The target is a PF0610-like rubredoxin-like zinc beta-ribbon domain-containing protein from Candidatus Woesearchaeota.

Target sequence: MTRRKEIIEILKKHKISVQELTNIYKTEISEIMEDVDHIKTSFKQKFKTKPPQCNFCGFVYKERSKIKKPSRCPKCKHEDIIPLLFWIEE

Starting nanobody, numbered sequentially along its chain: QVQLQESGGGLVQPGGSLRLSCAASGSFREILIEGWYRQTPGNQRELVATISSSGKIDYADSLKGRFTISRENAENTVYLQMNSLKPEDTAIYYCKYLLATRDERIGAYWGQGTQVTVSS

Folding the sequences together gives this model.
């Protein structure tokens, strides 16, 4: 099973970030972003996202199109940010 | 803490058969993908077979028909049945688990490797 096919199987069962996927596959973030972009195109409306959110104060980022993890909450300045999450709904 | 125990490797004559086993134990909630890979000296690990939690199976094209992946859910064990073995199948075979631990982190875990040698 290719890496992209494995990622599809993960996304059917879990909400996950690009950062987590790079840790799992020990590869460059650009390679994972390419896989995710192809998956997004293939699954269309079934491909879901949840915007980044501060884990400390709950602030939700409005621009979910950015895959890069925010480093610090603009509201409370804590560095505990839940990154952009994505998954597949069947 | 996830532990993988591989077994079933060894020396076999051409045309023979072996069955590899890999049991997972430890602190995990969910197995997502189980697989077998092999590696010869000087080369990268190559895919042999994978099976997903949904039952989707994938084989390397060159091994299709000779090798069969299966799993036993009650034992958290994945198997590789290898038939009609050839000298070119000589390699170290690794099991791989992609799983979620109890802290909800997803990770890849590899067995220690088991030698399969096909020689007359």

All structures and binding changes here are computed by a model, not measured.

What verdict would you give the nanobody edits D58R and A100G? In CDR2, D58 rests against target M1 and hydrogen-bonds to its backbone, while A100 in CDR3 only grazes target H14. Very unfavourable; predicted binding falls far below that of the parent, the best design so far. The variant has no reliable pose, so the cause is uncertain, though the charge reversal beside M1 is a plausible suspect.

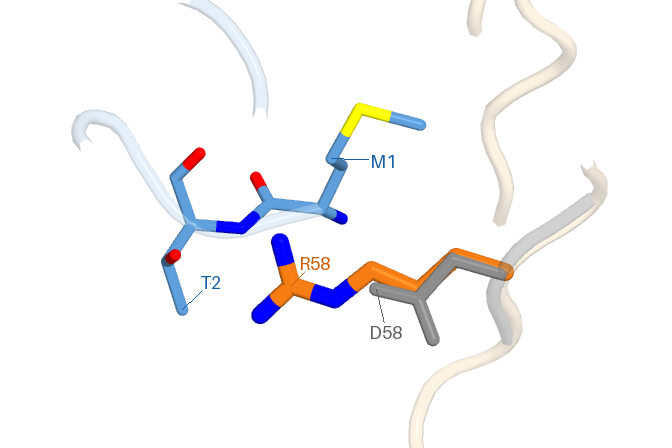
D58R is overlaid on the parent's pose near target M1 and T2, with the old side chain gray, the new one orange and target residues blue. The close-ups each come from a single predicted structure, whose polar contacts are dashed; a bond that most other predictions lack is treated as absent in the text.

Good or bad for binding: S52G, D58T and L98T? The binder's S52, in CDR2, hydrogen-bonds to target E9, D58 holds target M1, and L98, in CDR3, lies against target I10. Very bad, by prediction, and the parent stays. The model cannot place this variant with confidence. Glycine removes a hydroxyl and threonine offers less nonpolar surface than leucine, so several contacts may suffer at once.

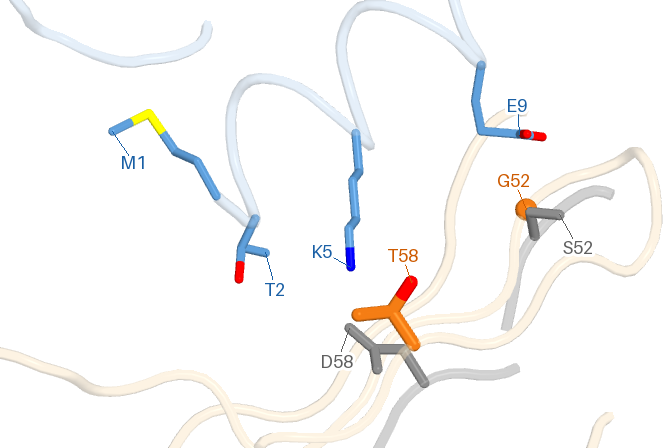
D58T and S52G are shown with target M1, T2, K5 and E9.

How would I33N, K56R and K96Y change the interaction with the target? I33 in CDR1 touches target E6, K56 in CDR2 touches target M1, and K96 in CDR3 forms a salt bridge with E6. They are predicted to weaken it and are dropped. The nanobody adopts a different pose, with N33 on target I24, R56 on target Y25 and Y96 just reaching target N23. Losing the salt bridge may help unseat the original arrangement.

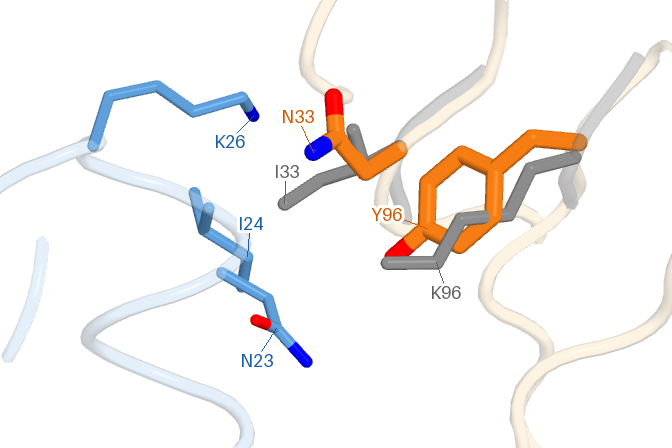
I33N and K96Y appear near target N23, I24 and K26, with the parent overlaid on the variant's pose.

What is your verdict on I33H with L98I? In the parent, I33 sits against target E6 and L98 against target I10, both on a helix. Strongly unfavourable; computed binding drops sharply, and neither edit is kept. No dependable pose emerges. Either a polar ring at 33 or branching nearer the backbone at 98 could spoil the fit.

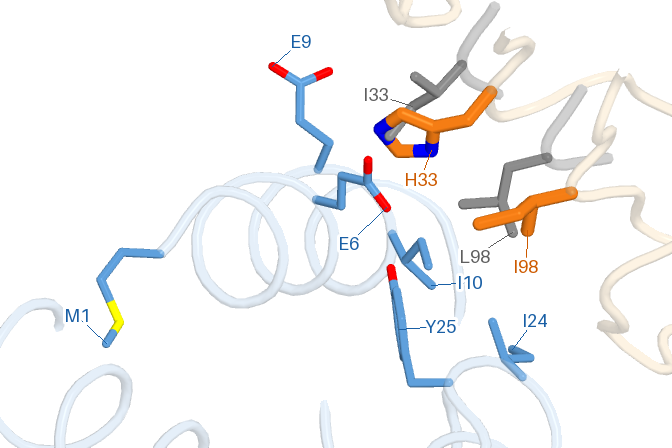
I33H and L98I are drawn among target M1, E6, E9, I10, I24 and Y25.

Are E30Q, S54I and D58L good or bad for binding? E30 in CDR1 makes a salt bridge with target K13 and a hydrogen bond to target H14. In CDR2, S54 hydrogen-bonds to target E9, and D58 to the backbone of target M1. Bad, with a large predicted loss, so the parent stands. There is no trustworthy pose to inspect, but replacing two hydrogen-bonding groups with hydrocarbon may leave polar target atoms without partners.

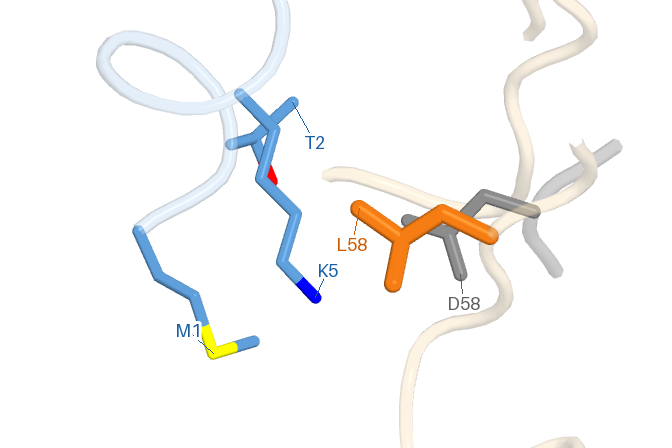
D58L is shown beside target M1, T2 and K5.

What would I33V and T50S do to the interaction? I33 contacts target E6, while T50 in CDR2 touches target M1 and hydrogen-bonds to its backbone. They are predicted to strengthen it, and this variant becomes the parent. V33 now lies against target M1 and E9, and S50 keeps both of threonine's contacts.

Elsewhere, binder D58 trades its bond to M1 for a salt bridge with target K5, L98 reaches target E6, and I106 reaches target I10, although S52 loses its hydrogen bond to E9. Each edit removes one carbon, and together they may let the nanobody settle more snugly on the helix.

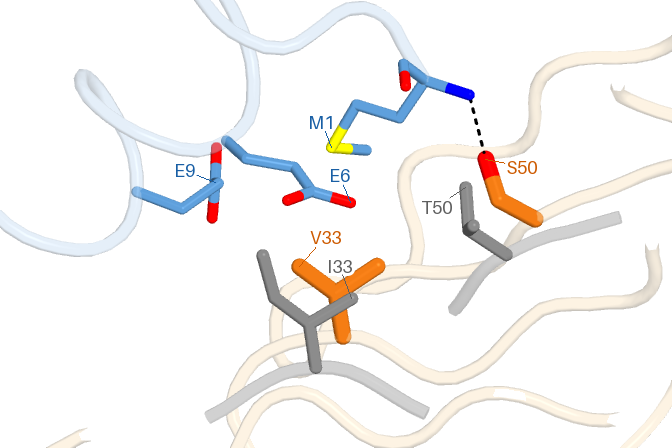
I33V and T50S are shown with target M1, E6 and E9.

How would you judge A108L for binding the target? The small A108, in CDR3, only brushes target I24. Favourable; predicted binding goes up, and the edit joins the parent. L108 nestles against target I24 and Y25, and binder L32 gains contact with target I10. The longer side chain probably covers a nonpolar patch that alanine can hardly reach.

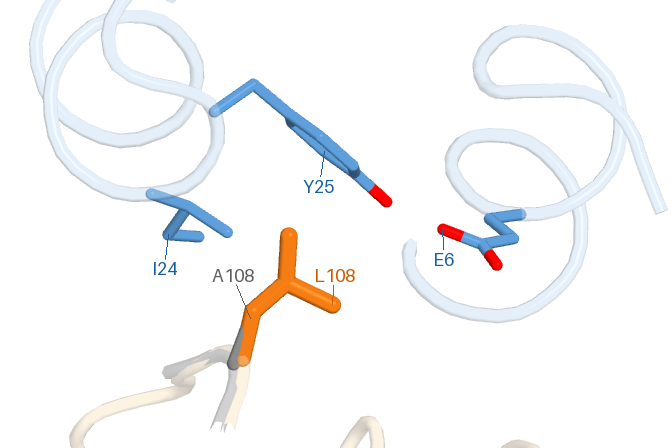
A108L is drawn with target E6, I24 and Y25.

Good or bad for binding: E30D and E104D? E30 pairs with target K13 and hydrogen-bonds to target H14, whereas E104 in CDR3 has no lasting contact with the target. Neither good nor bad in the prediction, so the parent is retained. The shorter D30 loses the salt bridge and only skims H14. Those bonds may be worth little, as is common when water competes for polar groups.

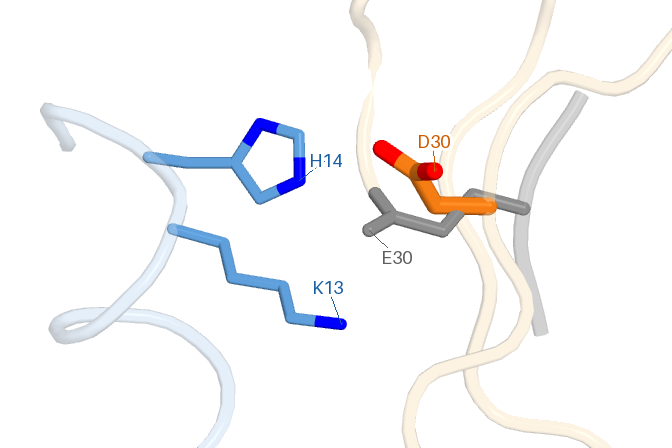
E30D appears beside target K13 and H14.

How would L98Q and L108I change the interaction? Both leucines belong to CDR3, with L98 against target E6 and I10, and L108 against target I24 and Y25. They are expected to weaken it greatly, and the variant is set aside. The model finds no convincing pose. A polar amide facing the nonpolar I10 is a likely cost, but this pair alone cannot separate it from the change of shape at 108.

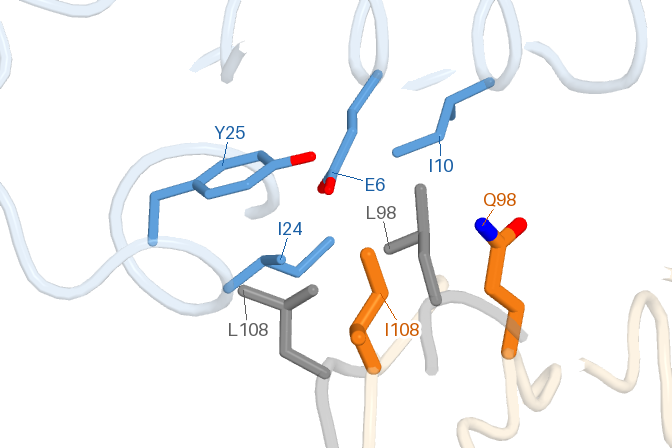
L108I and L98Q are shown with target E6, I10, I24 and Y25.

What verdict would you give E104D alone? The parent's E104 has no consistent partner on the target. Neutral; computed binding is about flat, and the parent is unchanged. D104 finds no partner either, which fits an edit that preserves the charge and lies outside the contact surface.

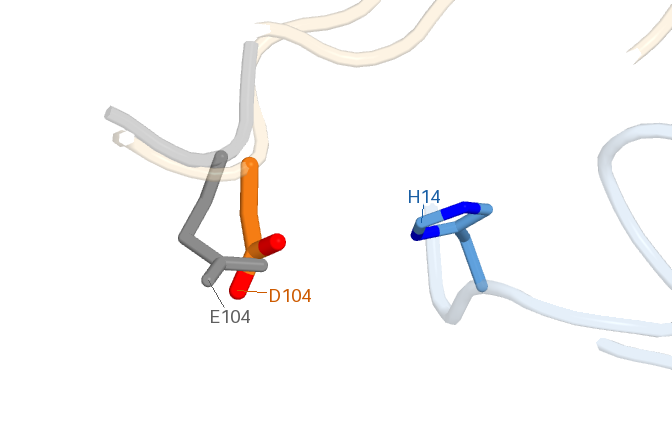
E104D is drawn with target H14.

Is the combination of K56D, E104D and L108I good or bad for binding? K56 sits near the similarly charged target K5, E104 makes no stable contact, and L108 covers target I24 and Y25. Good, the model predicts, and all three edits pass into the parent. I108 covers the same patch, D104 stays free, and binder S54 regains a hydrogen bond to target E9.

Removing repulsion from K5 may help, but D56 has its own like-charged neighbour in E9, so the contacts do not fully explain the gain or assign it to one edit. Since isoleucine is accommodated at 108 here, L98Q becomes the likelier cause of the earlier loss.

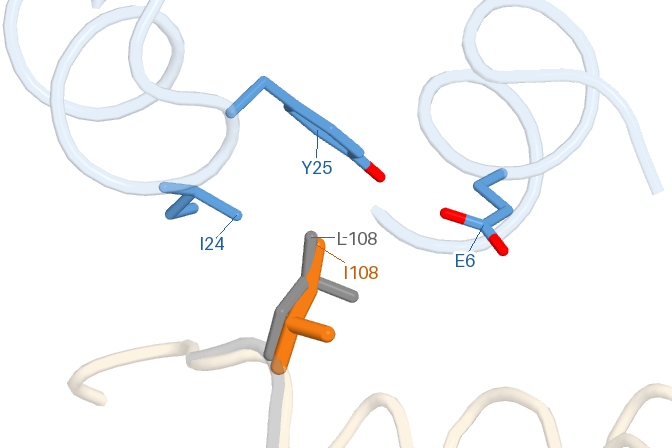
L108I is shown next to target E6, I24 and Y25.

How would I106Y alter the interaction with the target? I106, in CDR3, lies among target I10, H14 and I24. It would weaken it, according to the model, so isoleucine stays. Y106 touches the same residues and binder E30 comes to rest on target K13, but the hydrogen bonds from E30 to H14 and from binder S53 to K13 disappear. The bulkier ring may push the neighbouring contacts out of alignment.

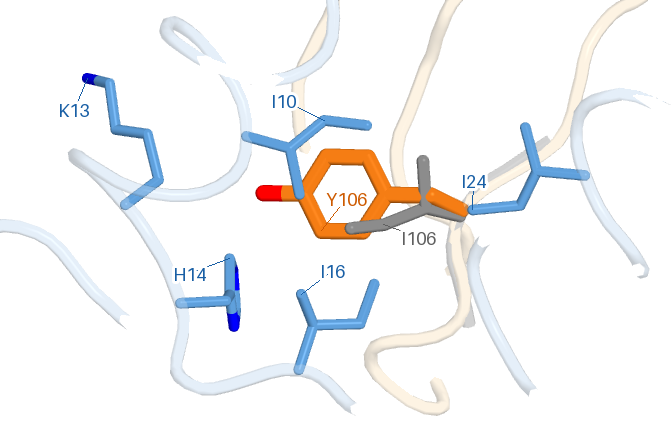
I106Y is drawn among target I10, K13, H14, I16 and I24.

What is your verdict on E30D by itself? In this parent, E30 still has its salt bridge with target K13 and its hydrogen bond to target H14. Neutral; predicted binding hardly moves, and E30 is kept. D30 holds on to H14 but lets go of K13, again suggesting that this salt bridge adds little.

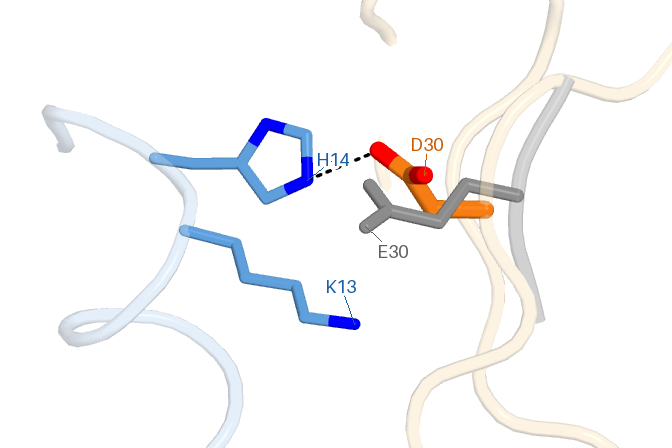
E30D is shown with target K13 and H14.

Good or bad for binding: L98E with R105E? L98 presses against target E6 and I10, while R105, also in CDR3, makes only glancing contact with target E20. Very bad in the prediction, and both edits are discarded. No pose is well supported. Each edit puts an acid near a target glutamate, so repulsion is a reasonable guess, and E98 would also bring a charge up to the nonpolar I10.

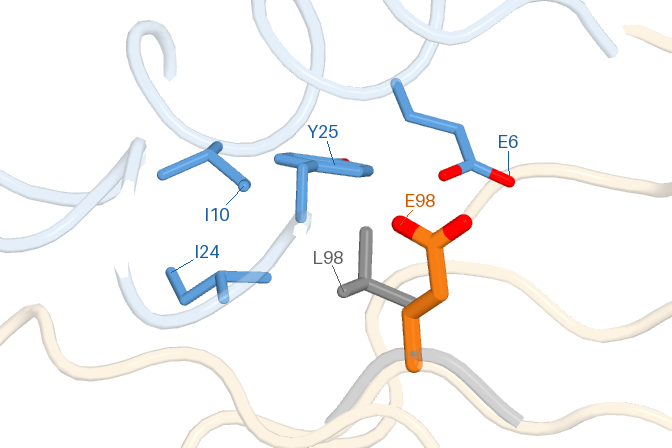
L98E is overlaid on the parent's pose near target E6, I10, I24 and Y25.

What would S52K, D58I and I106W do to the interaction? S52 touches target E9, D58 forms a salt bridge with target K5, and I106 meets target I10, H14 and I24. They are predicted to weaken it severely, so the parent remains. The variant cannot be placed reliably. It removes the partner of K5 and enlarges two interface residues, and any of these changes could contribute.

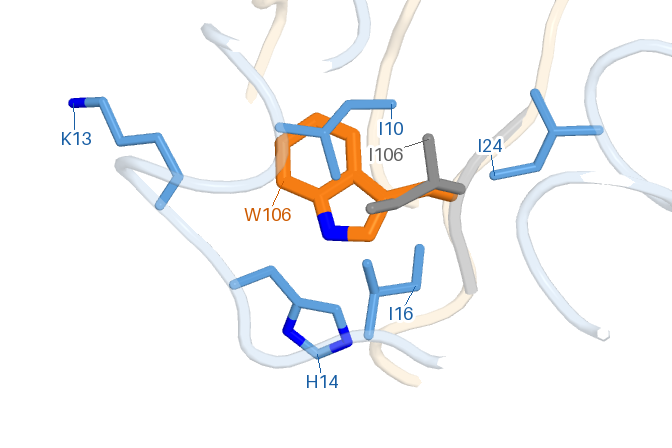
I106W appears with target I10, K13, H14, I16 and I24.

What verdict would you give V33R and S54K? V33 rests on target M1 and E9, and S54 hydrogen-bonds to E9. Strongly unfavourable; modelled binding goes far down, and neither edit is carried forward. R33 does form a salt bridge with E9 and touches target E6, but K54 lands near the positive target K12. Binder S52 loses contact with E9, and binder E30 leans on target K13 while losing its bond to target H14. Crowding and repulsion probably outweigh the new charge pair.

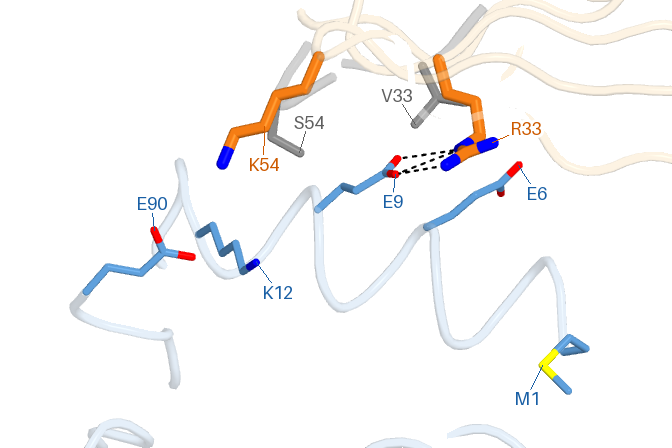
V33R and S54K are drawn with target M1, E6, E9, K12 and E90.

Are V33H, D56V and K96H good or bad for binding? V33 contacts target M1 and E9, D56 sits near the like charge of E9, and K96 forms a salt bridge with target E6. Bad, by a wide predicted margin, and the parent holds. No credible pose is available to explain it. Histidine is bulkier than valine and, being mostly uncharged, is probably a poor substitute for lysine opposite E6.

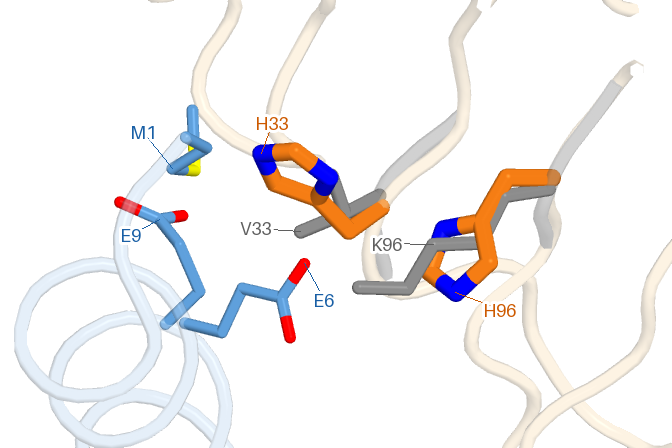
V33H and K96H are overlaid on the parent's pose near target M1, E6 and E9.

The best design overall carries I33V, T50S, K56D, E104D and A108I, and is predicted to bind far better than the starting nanobody, with a confidently modelled interface.

Its sequence is: QVQLQESGGGLVQPGGSLRLSCAASGSFREILVEGWYRQTPGNQRELVASISSSGDIDYADSLKGRFTISRENAENTVYLQMNSLKPEDTAIYYCKYLLATRDDRIGIYWGQGTQVTVSS

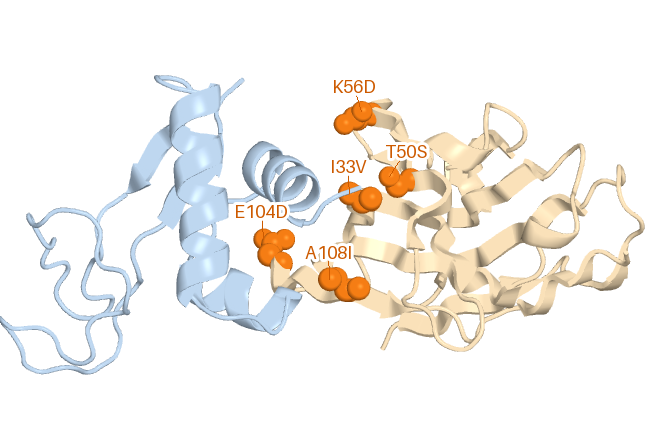
The whole final complex is shown with the target pale blue, the binder pale orange and the side chains that differ from the start as orange spheres.

Against this target, the predictions favour medium-sized aliphatic side chains in CDR3 over the patch formed by target I10, I24 and Y25. That means leucine at binder position 98, isoleucine at 106, and leucine or isoleucine at 108. Growing from alanine at 108 helps on its own, whereas tyrosine at 106 hurts. Every variant that replaces L98 fares far worse, though each carries other edits too.

Around target M1 and E9, the predictions favour small binder residues: valine at 33 and serines at 50, 52 and 54. They also favour keeping binder K96 opposite target E6 and binder D58 opposite target K5, although all of this rests on combined edits. Binder positions 30 and 104 accept either acid. The changes to avoid appear to be polar or charged groups at 98, aromatic bulk at 106, larger residues at 33, and positive charge near target K12.